The starting design is an 88-residue minibinder that lays four strands across a mostly helical patch of its target, a DUF4192 domain-containing protein from Actinomycetota.

Target: MPDDNTDLLRRLIGDHPDAPADVVQRAASSTSTPLLVAAALLTGDLDLLGRAARHAGTTRDRQLVAVADAHLHGNAELLHVLVRDHLSEHPDHLLAAWIAGRPLPAP

Starting binder: MIEEVIKEIKKAIERVRKEKGTKNLSTMIYPNESPEFILFTVFFFIKGEIFGYALFFKNKEGYLELIAKGASDEELKELIEEIEKILQ

The two are predicted to dock like this:
Amino acid sequence: MPDDNTDLLRRLIGDHPDAPADVVQRAASSTSTPLLVAAALLTGDLDLLGRAARHAGTTRDRQLVAVADAHLHGNAELLHVLVRDHLSEHPDHLLAAWIAGRPLPAP
Amino acid sequence: MIEEVIKEIKKAIERVRKEKGTKNLSTMIYPNESPEFILFTVFFFIKGEIFGYALFFKNKEGYLELIAKGASDEELKELIEEIEKILQ
């Protein structure tokens, strides 16, 4: 099945001003792991990350969830390792790079 | 200082952009600091469209290491590699 969220996620990564709201809105009814991960990062909502994990059917998706989990928990050292490993295997996965660039949550 | 490293990265980008004649290149640089290191995420845009990225890691020992990169074409990939050489 084609991933019809690709264009929206590319606009999010490119800092398009309407993209964050569109991502959060679409994630509300979605089973797309990448979209749910993006929404979790935008909102800090760990329930969205849990939904992303439940729908992660591939190694790529599970790795993306792990990257997001490390980020949302402020584990910078784990984030660095997981992002490097993920992008070495999937160098075109811009969303993982986007997660790495987001400010870590404050304690 | 984070600001000084960002300036260093921007200088390297501008130097390579000029040498290769790359048109309409813009970049965004995001620092993420932790107790042990700073991660600099660089996104490269051509005509406002995202085109690639580079992740630079700076540890407490002061080294700036390229740990990941991705590019939509070979010219940007070469540009990122040249930036890495300057920053080493």

Aromatic side chains supply much of the contact. The binder's Phe43 rests on target Ile13, Ala97 and Trp98, its Tyr53 on Leu87, Pro91, Leu94 and Ala97, and its Phe37 on Ala76, Glu77 and His80. All structures and outcomes here are computed, so experiments might tell a different story. Each candidate makes one mutation in the parent, the best design so far.

## Candidate 1

Would Asn32Glu be a step backward for this binder?

Result: Yes, predicted binding worsens. Asn32, on the first strand, hydrogen-bonds to the backbone of target Ala100 and Arg102. Glutamate yields no reliable pose, perhaps because a negative charge suits this spot poorly.

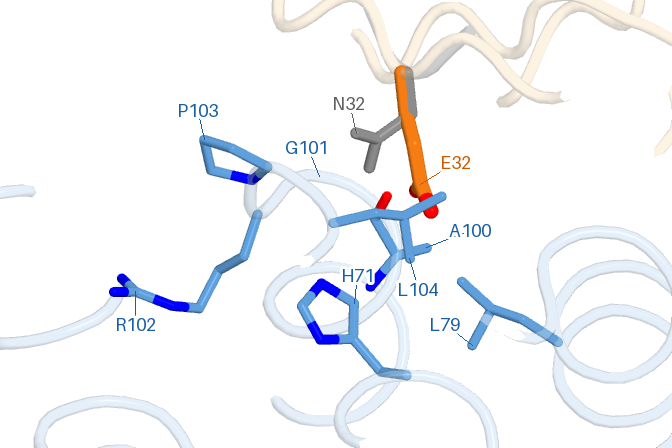
Asn32Glu laid onto the parent's pose, with the old side chain gray, the new one orange and target residues, including Ala100 and Arg102, blue. Dashes in these pictures mark polar contacts in a single prediction; some don't hold up in repeat predictions, and the text doesn't count them.

## Candidate 2

How does Phe43Leu stack up against the parent?

Result: Behind it in predicted binding. The second-strand ring sits against target Ile13, Ala97 and Trp98. Leucine leaves the placement uncertain and may be too small to cover that patch.

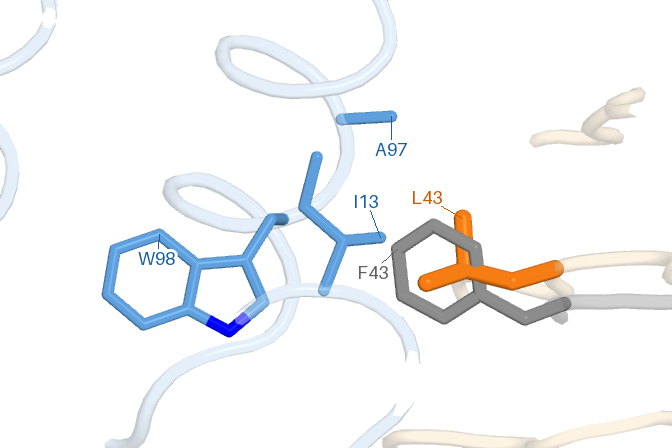
Phe43Leu beside target Ile13, Ala97 and Trp98.

## Candidate 3

Does Tyr53Arg improve binding?

Result: No, a predicted regression. On the third strand, Tyr53 combines nonpolar packing with a hydrogen bond to target Pro91's backbone. Arginine gives no dependable pose, plausibly because it brings charge into greasy surroundings.

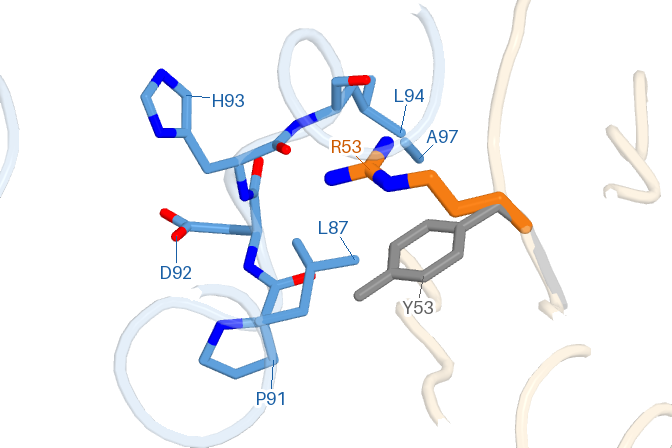
Tyr53Arg laid onto the parent's pose, near target Leu87, Pro91 and Leu94.

## Candidate 4

Would Tyr30Lys set the binder back?

Result: No, it is a predicted step forward. The first-strand tyrosine leans on target Gly101, whereas lysine forms a salt bridge with target Asp15, a likely source of the gain. Elsewhere, binder Leu39 meets target Ala100 and binder Glu65 pairs with target Arg84. This candidate becomes the parent.

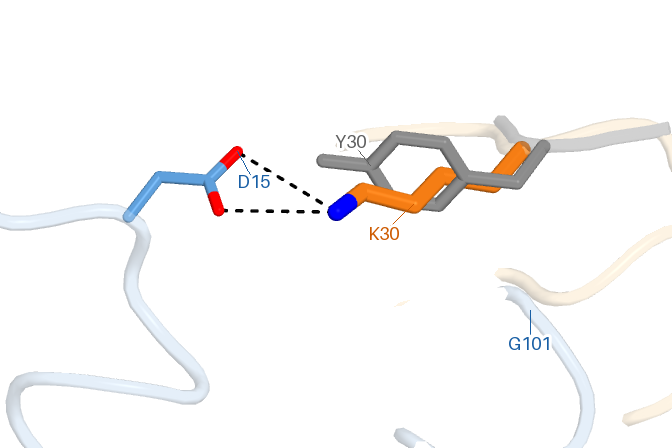
Tyr30Lys with target Asp15 and Gly101.

## Candidate 5

How does Leu55Glu compare with the parent?

Result: Far behind in computed binding. Leu55, on the third strand, only grazes target Val83, Leu87 and Ala100, yet glutamate leaves no convincing pose. Burying a charge beside these nonpolar residues is probably costly.

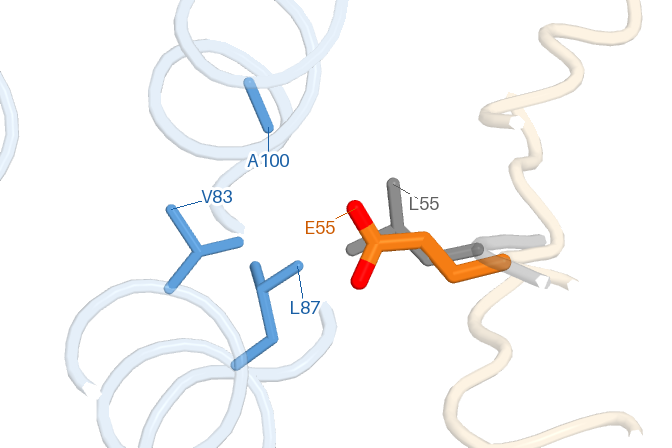
Leu55Glu near target Val83, Leu87 and Ala100.

## Candidate 6

Is Tyr53Trp an improvement?

Result: No, predicted binding falls sharply. Tyrosine fits among target Leu87, Pro91, Leu94 and Ala97, while the tryptophan variant cannot be placed reliably. Its larger ring lacks the hydroxyl and may crowd the site.

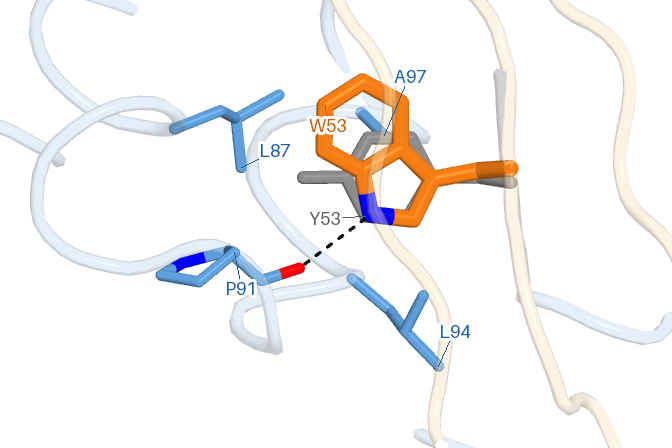
Tyr53Trp among target Leu87, Pro91, Leu94 and Ala97.

## Candidate 7

Would Ile50Phe be a step backward?

Result: Yes, a large one in the predictions. In the parent, third-strand Ile50 touches target Arg10, Ile13 and Leu94, and its backbone hydrogen-bonds to Arg10. Phenylalanine makes the pose doubtful, suggesting that a ring fits badly here.

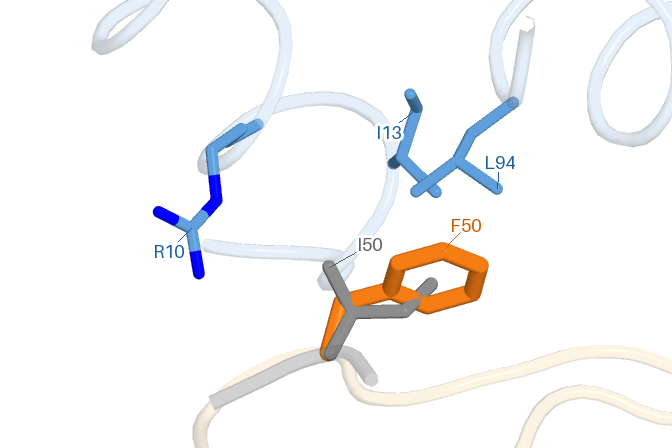
Ile50Phe beside target Arg10, Ile13 and Leu94.

## Candidate 8

Where does Tyr53Phe stand against the parent?

Result: Far behind it in modelled binding. Phenylalanine keeps the ring and drops only the hydroxyl, yet no trustworthy pose emerges. That points to the hydrogen bond with target Pro91 as an important anchor.

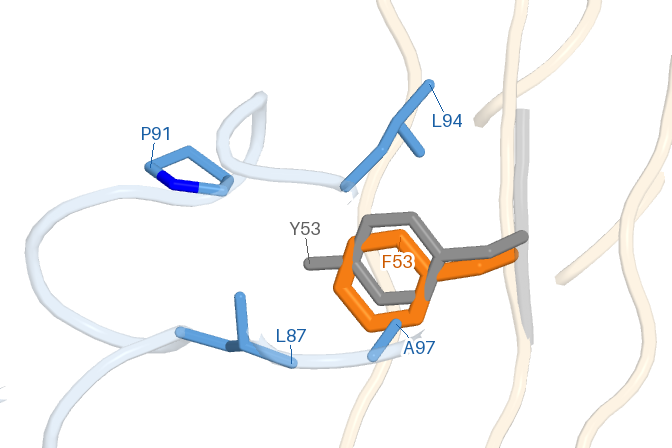
Tyr53Phe with target Leu87, Pro91, Leu94 and Ala97.

## Candidate 9

Does Phe37Asp make for better binding?

Result: No, it is expected to bind worse. This second-strand ring lies against target Ala76 and His80 in the parent. Aspartate leaves the docking uncertain, presumably because a short, charged group cannot replace that broad contact.

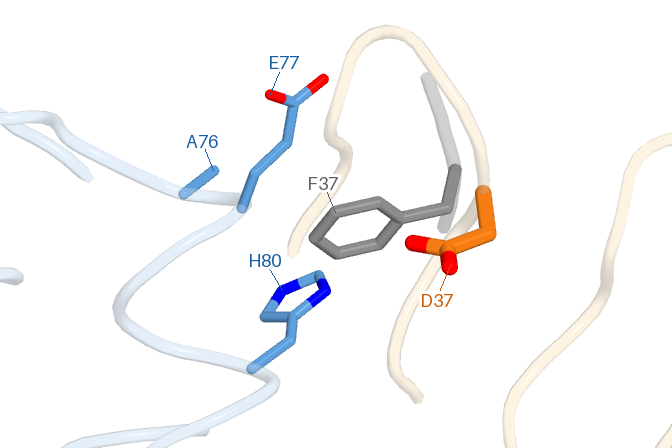
Phe37Asp near target Ala76, Glu77 and His80.

## Candidate 10

Would Phe51Glu cost the binder ground?

Result: No, predicted binding takes a large step forward. Phe51, on the third strand, has no lasting target contact, while glutamate forms a salt bridge with target Arg10, which probably drives the gain. Binder Thr41 also trades target Gly101 for Ala97, and binder Leu55 takes over from Leu39 against target Ala100. The mutation is carried forward.

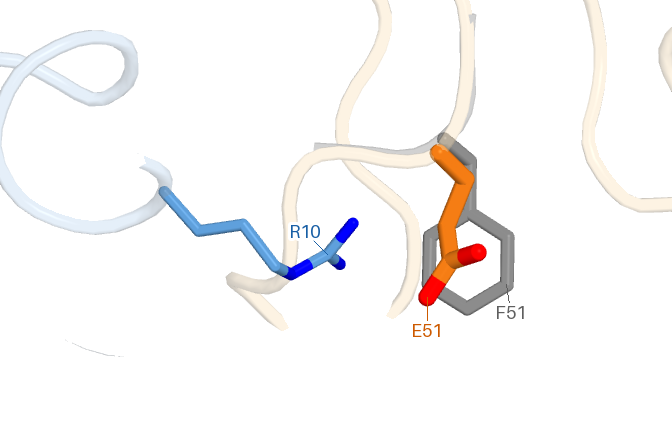
Phe51Glu beside target Arg10.

## Candidate 11

How does Ile50Trp measure up to the parent?

Result: Far behind, by prediction. Isoleucine nestles against target Arg10, Ile13 and Leu94, but tryptophan gives no credible pose. As with phenylalanine, the space seems too tight for an aromatic group.

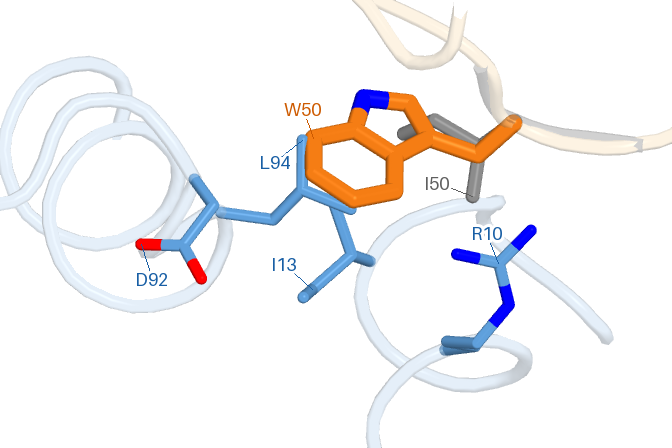
Ile50Trp laid onto the parent's pose, near target Arg10, Ile13 and Leu94.

## Candidate 12

Does Tyr53Leu represent an improvement?

Result: No, a large computed regression. Leucine is hydrophobic but cannot supply tyrosine's hydrogen bond to target Pro91, and the binder's position becomes unclear. Greasiness alone appears insufficient.

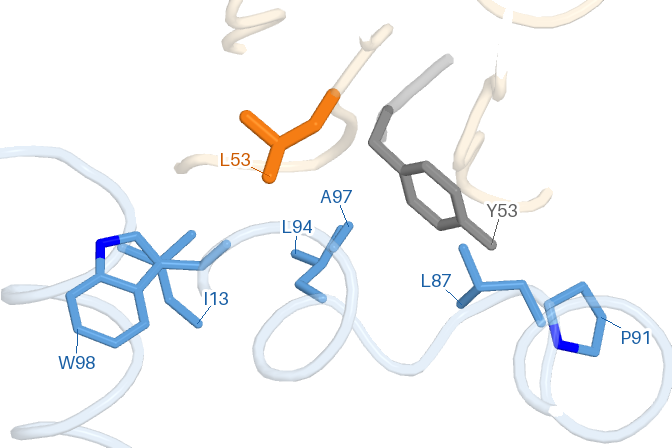
Tyr53Leu amid target residues including Leu87, Pro91, Leu94 and Ala97.

## Candidate 13

Would Ser34Met be a setback?

Result: Yes, predicted binding worsens greatly. First-strand Ser34 just brushes target Ala76 and Leu104, and methionine finds no stable partner. Binder Lys30 loses its salt bridge to target Asp15, and packing is lost at target Arg10 and Leu87. These losses may outweigh new links from binder Lys60 to target Glu77 and binder Thr41 to target Ala97, though the local contacts do not explain the rearrangement.

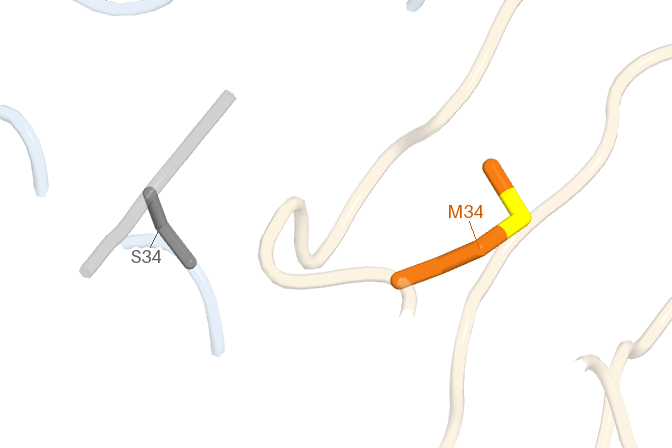
Ser34Met with the parent laid onto the new pose and no target residue close enough to draw.

## Candidate 14

How does Glu51Val fare against the parent?

Result: It trails far behind in predicted binding. Valine gives up the salt bridge to target Arg10 and holds no contact of its own. The pose shifts, with binder Ile50 losing its packing against target Arg10 and Ile13, and binder Thr41 leaving target Ala97.

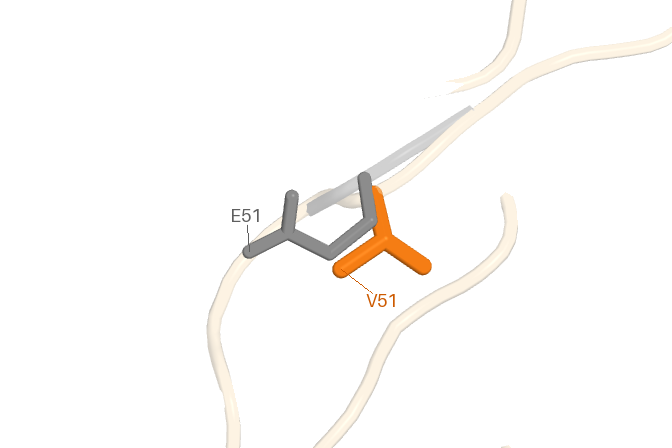
Glu51Val with the parent laid onto the new pose and no target residue within drawing range.

## Candidate 15

Does Glu51Trp improve on the parent?

Result: No, modelled binding drops steeply. Tryptophan makes no consistent contact in place of the Arg10 salt bridge. Binder Thr41 gains target Gly101, but binder Lys30 loses its bridge to target Asp15, and binder Ile50 its packing on Arg10. Position 51 seems to need charge more than bulk.

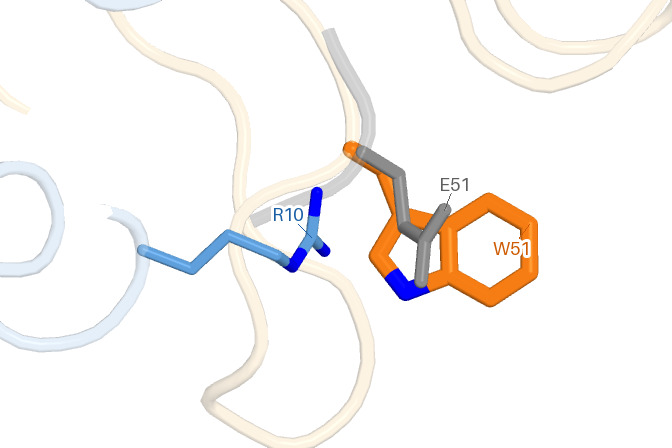
Glu51Trp beside target Arg10.

## Candidate 16

Would Asn32Met be a step backward?

Result: No, it is a large predicted advance. Asparagine's hydrogen bonds to the target backbone give way to methionine packing along target Gly101, Arg102 and Leu104, and binder Met28 picks up target Gly14. Given glutamate's showing, this loop appears to prefer a flexible, nonpolar partner. This is the new parent.

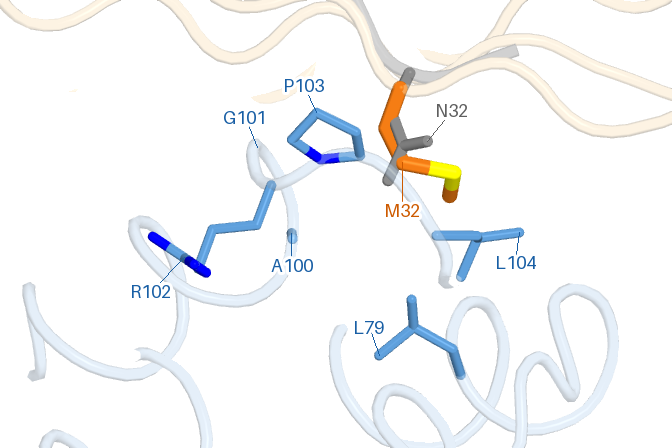
Asn32Met near target residues including Ala100, Gly101, Arg102 and Leu104.

## Candidate 17

How does Lys30Phe stack up against the parent?

Result: Behind it in expected binding. Both side chains touch target Gly101, but phenylalanine cannot pair with target Asp15, and binder Met32 loses target Arg102. Lysine now outranks two aromatics here, probably because of its charge.

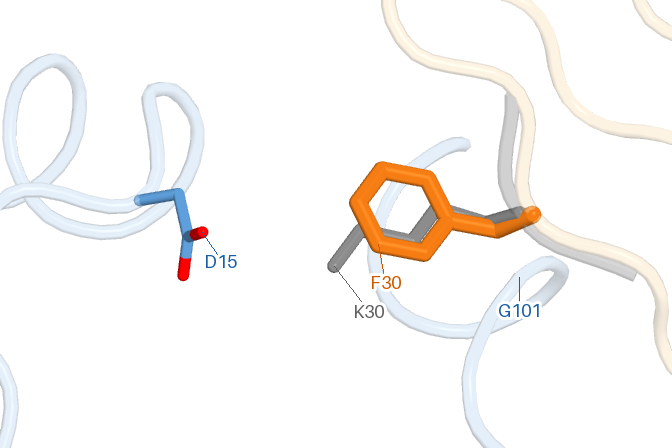
Lys30Phe with target Asp15 and Gly101.

## Candidate 18

Is Tyr53Thr an improvement in binding?

Result: No, a severe predicted regression, with no well-defined pose. Threonine has a hydroxyl but is probably too short to reach target Pro91 or cover Leu87, Leu94 and Ala97 as tyrosine does.

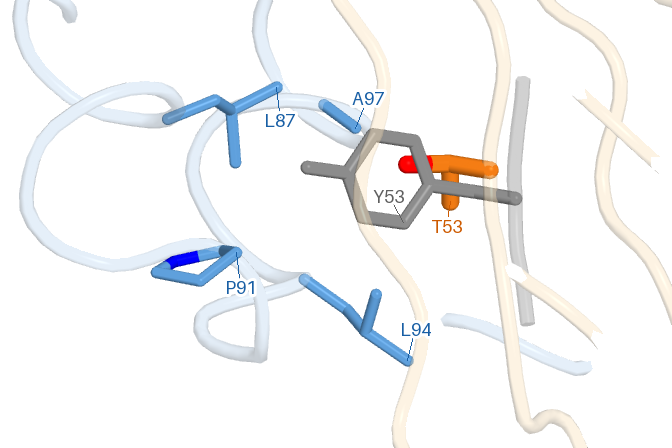
Tyr53Thr among target Leu87, Pro91, Leu94 and Ala97.

## Candidate 19

Would Met28Ser move the binder backward?

Result: No, predicted binding roughly stands still. First-strand Met28 rests on target Gly14 and Asp15, while serine only skims Asp15. A new hydrogen bond from binder Thr41 to target Gly101's backbone, and contact between binder Phe43 and target Leu94, may compensate. The parent keeps its methionine.

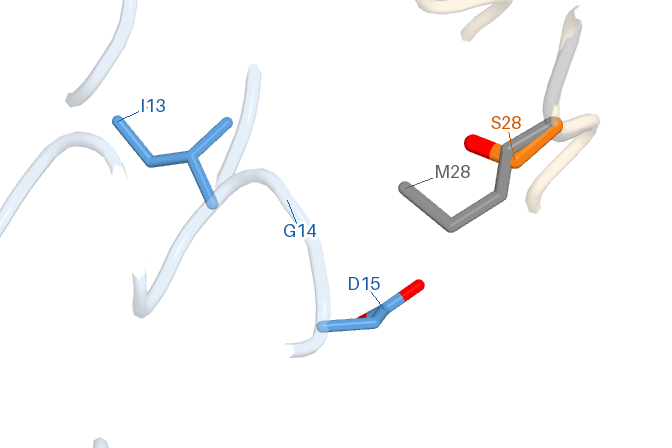
Met28Ser beside target Ile13, Gly14 and Asp15.

## What this target wants

The best design overall is candidate 16, which carries Tyr30Lys/Asn32Met/Phe51Glu and is predicted to bind far better than the start.

Final binder: MIEEVIKEIKKAIERVRKEKGTKNLSTMIKPMESPEFILFTVFFFIKGEIEGYALFFKNKEGYLELIAKGASDEELKELIEEIEKILQ

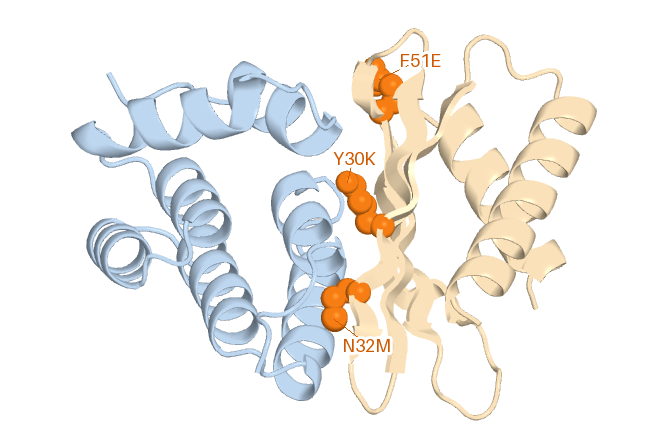
The final complex, with the target pale blue, the binder pale orange and the side chains that differ from the start as orange spheres.

The predictions favor a closely fitted, largely nonpolar core. Binder position 53 wants tyrosine, apparently for both its ring and its hydrogen bond to target Pro91. Phenylalanine beats leucine at 43 and aspartate at 37, isoleucine beats aromatics at 50, and leucine is much preferred to glutamate at 55.

Around that core, they favor matching the target's chemistry: lysine at 30 for target Asp15, glutamate at 51 for target Arg10, and methionine at 32 along the target stretch from Gly101 to Leu104. Position 28 accepts either methionine or serine. The changes they discourage are replacing Tyr53, putting acids at 32, 37 or 55, adding bulk at 34 or 50, and trading the salt bridges at 30 and 51 for hydrophobic side chains.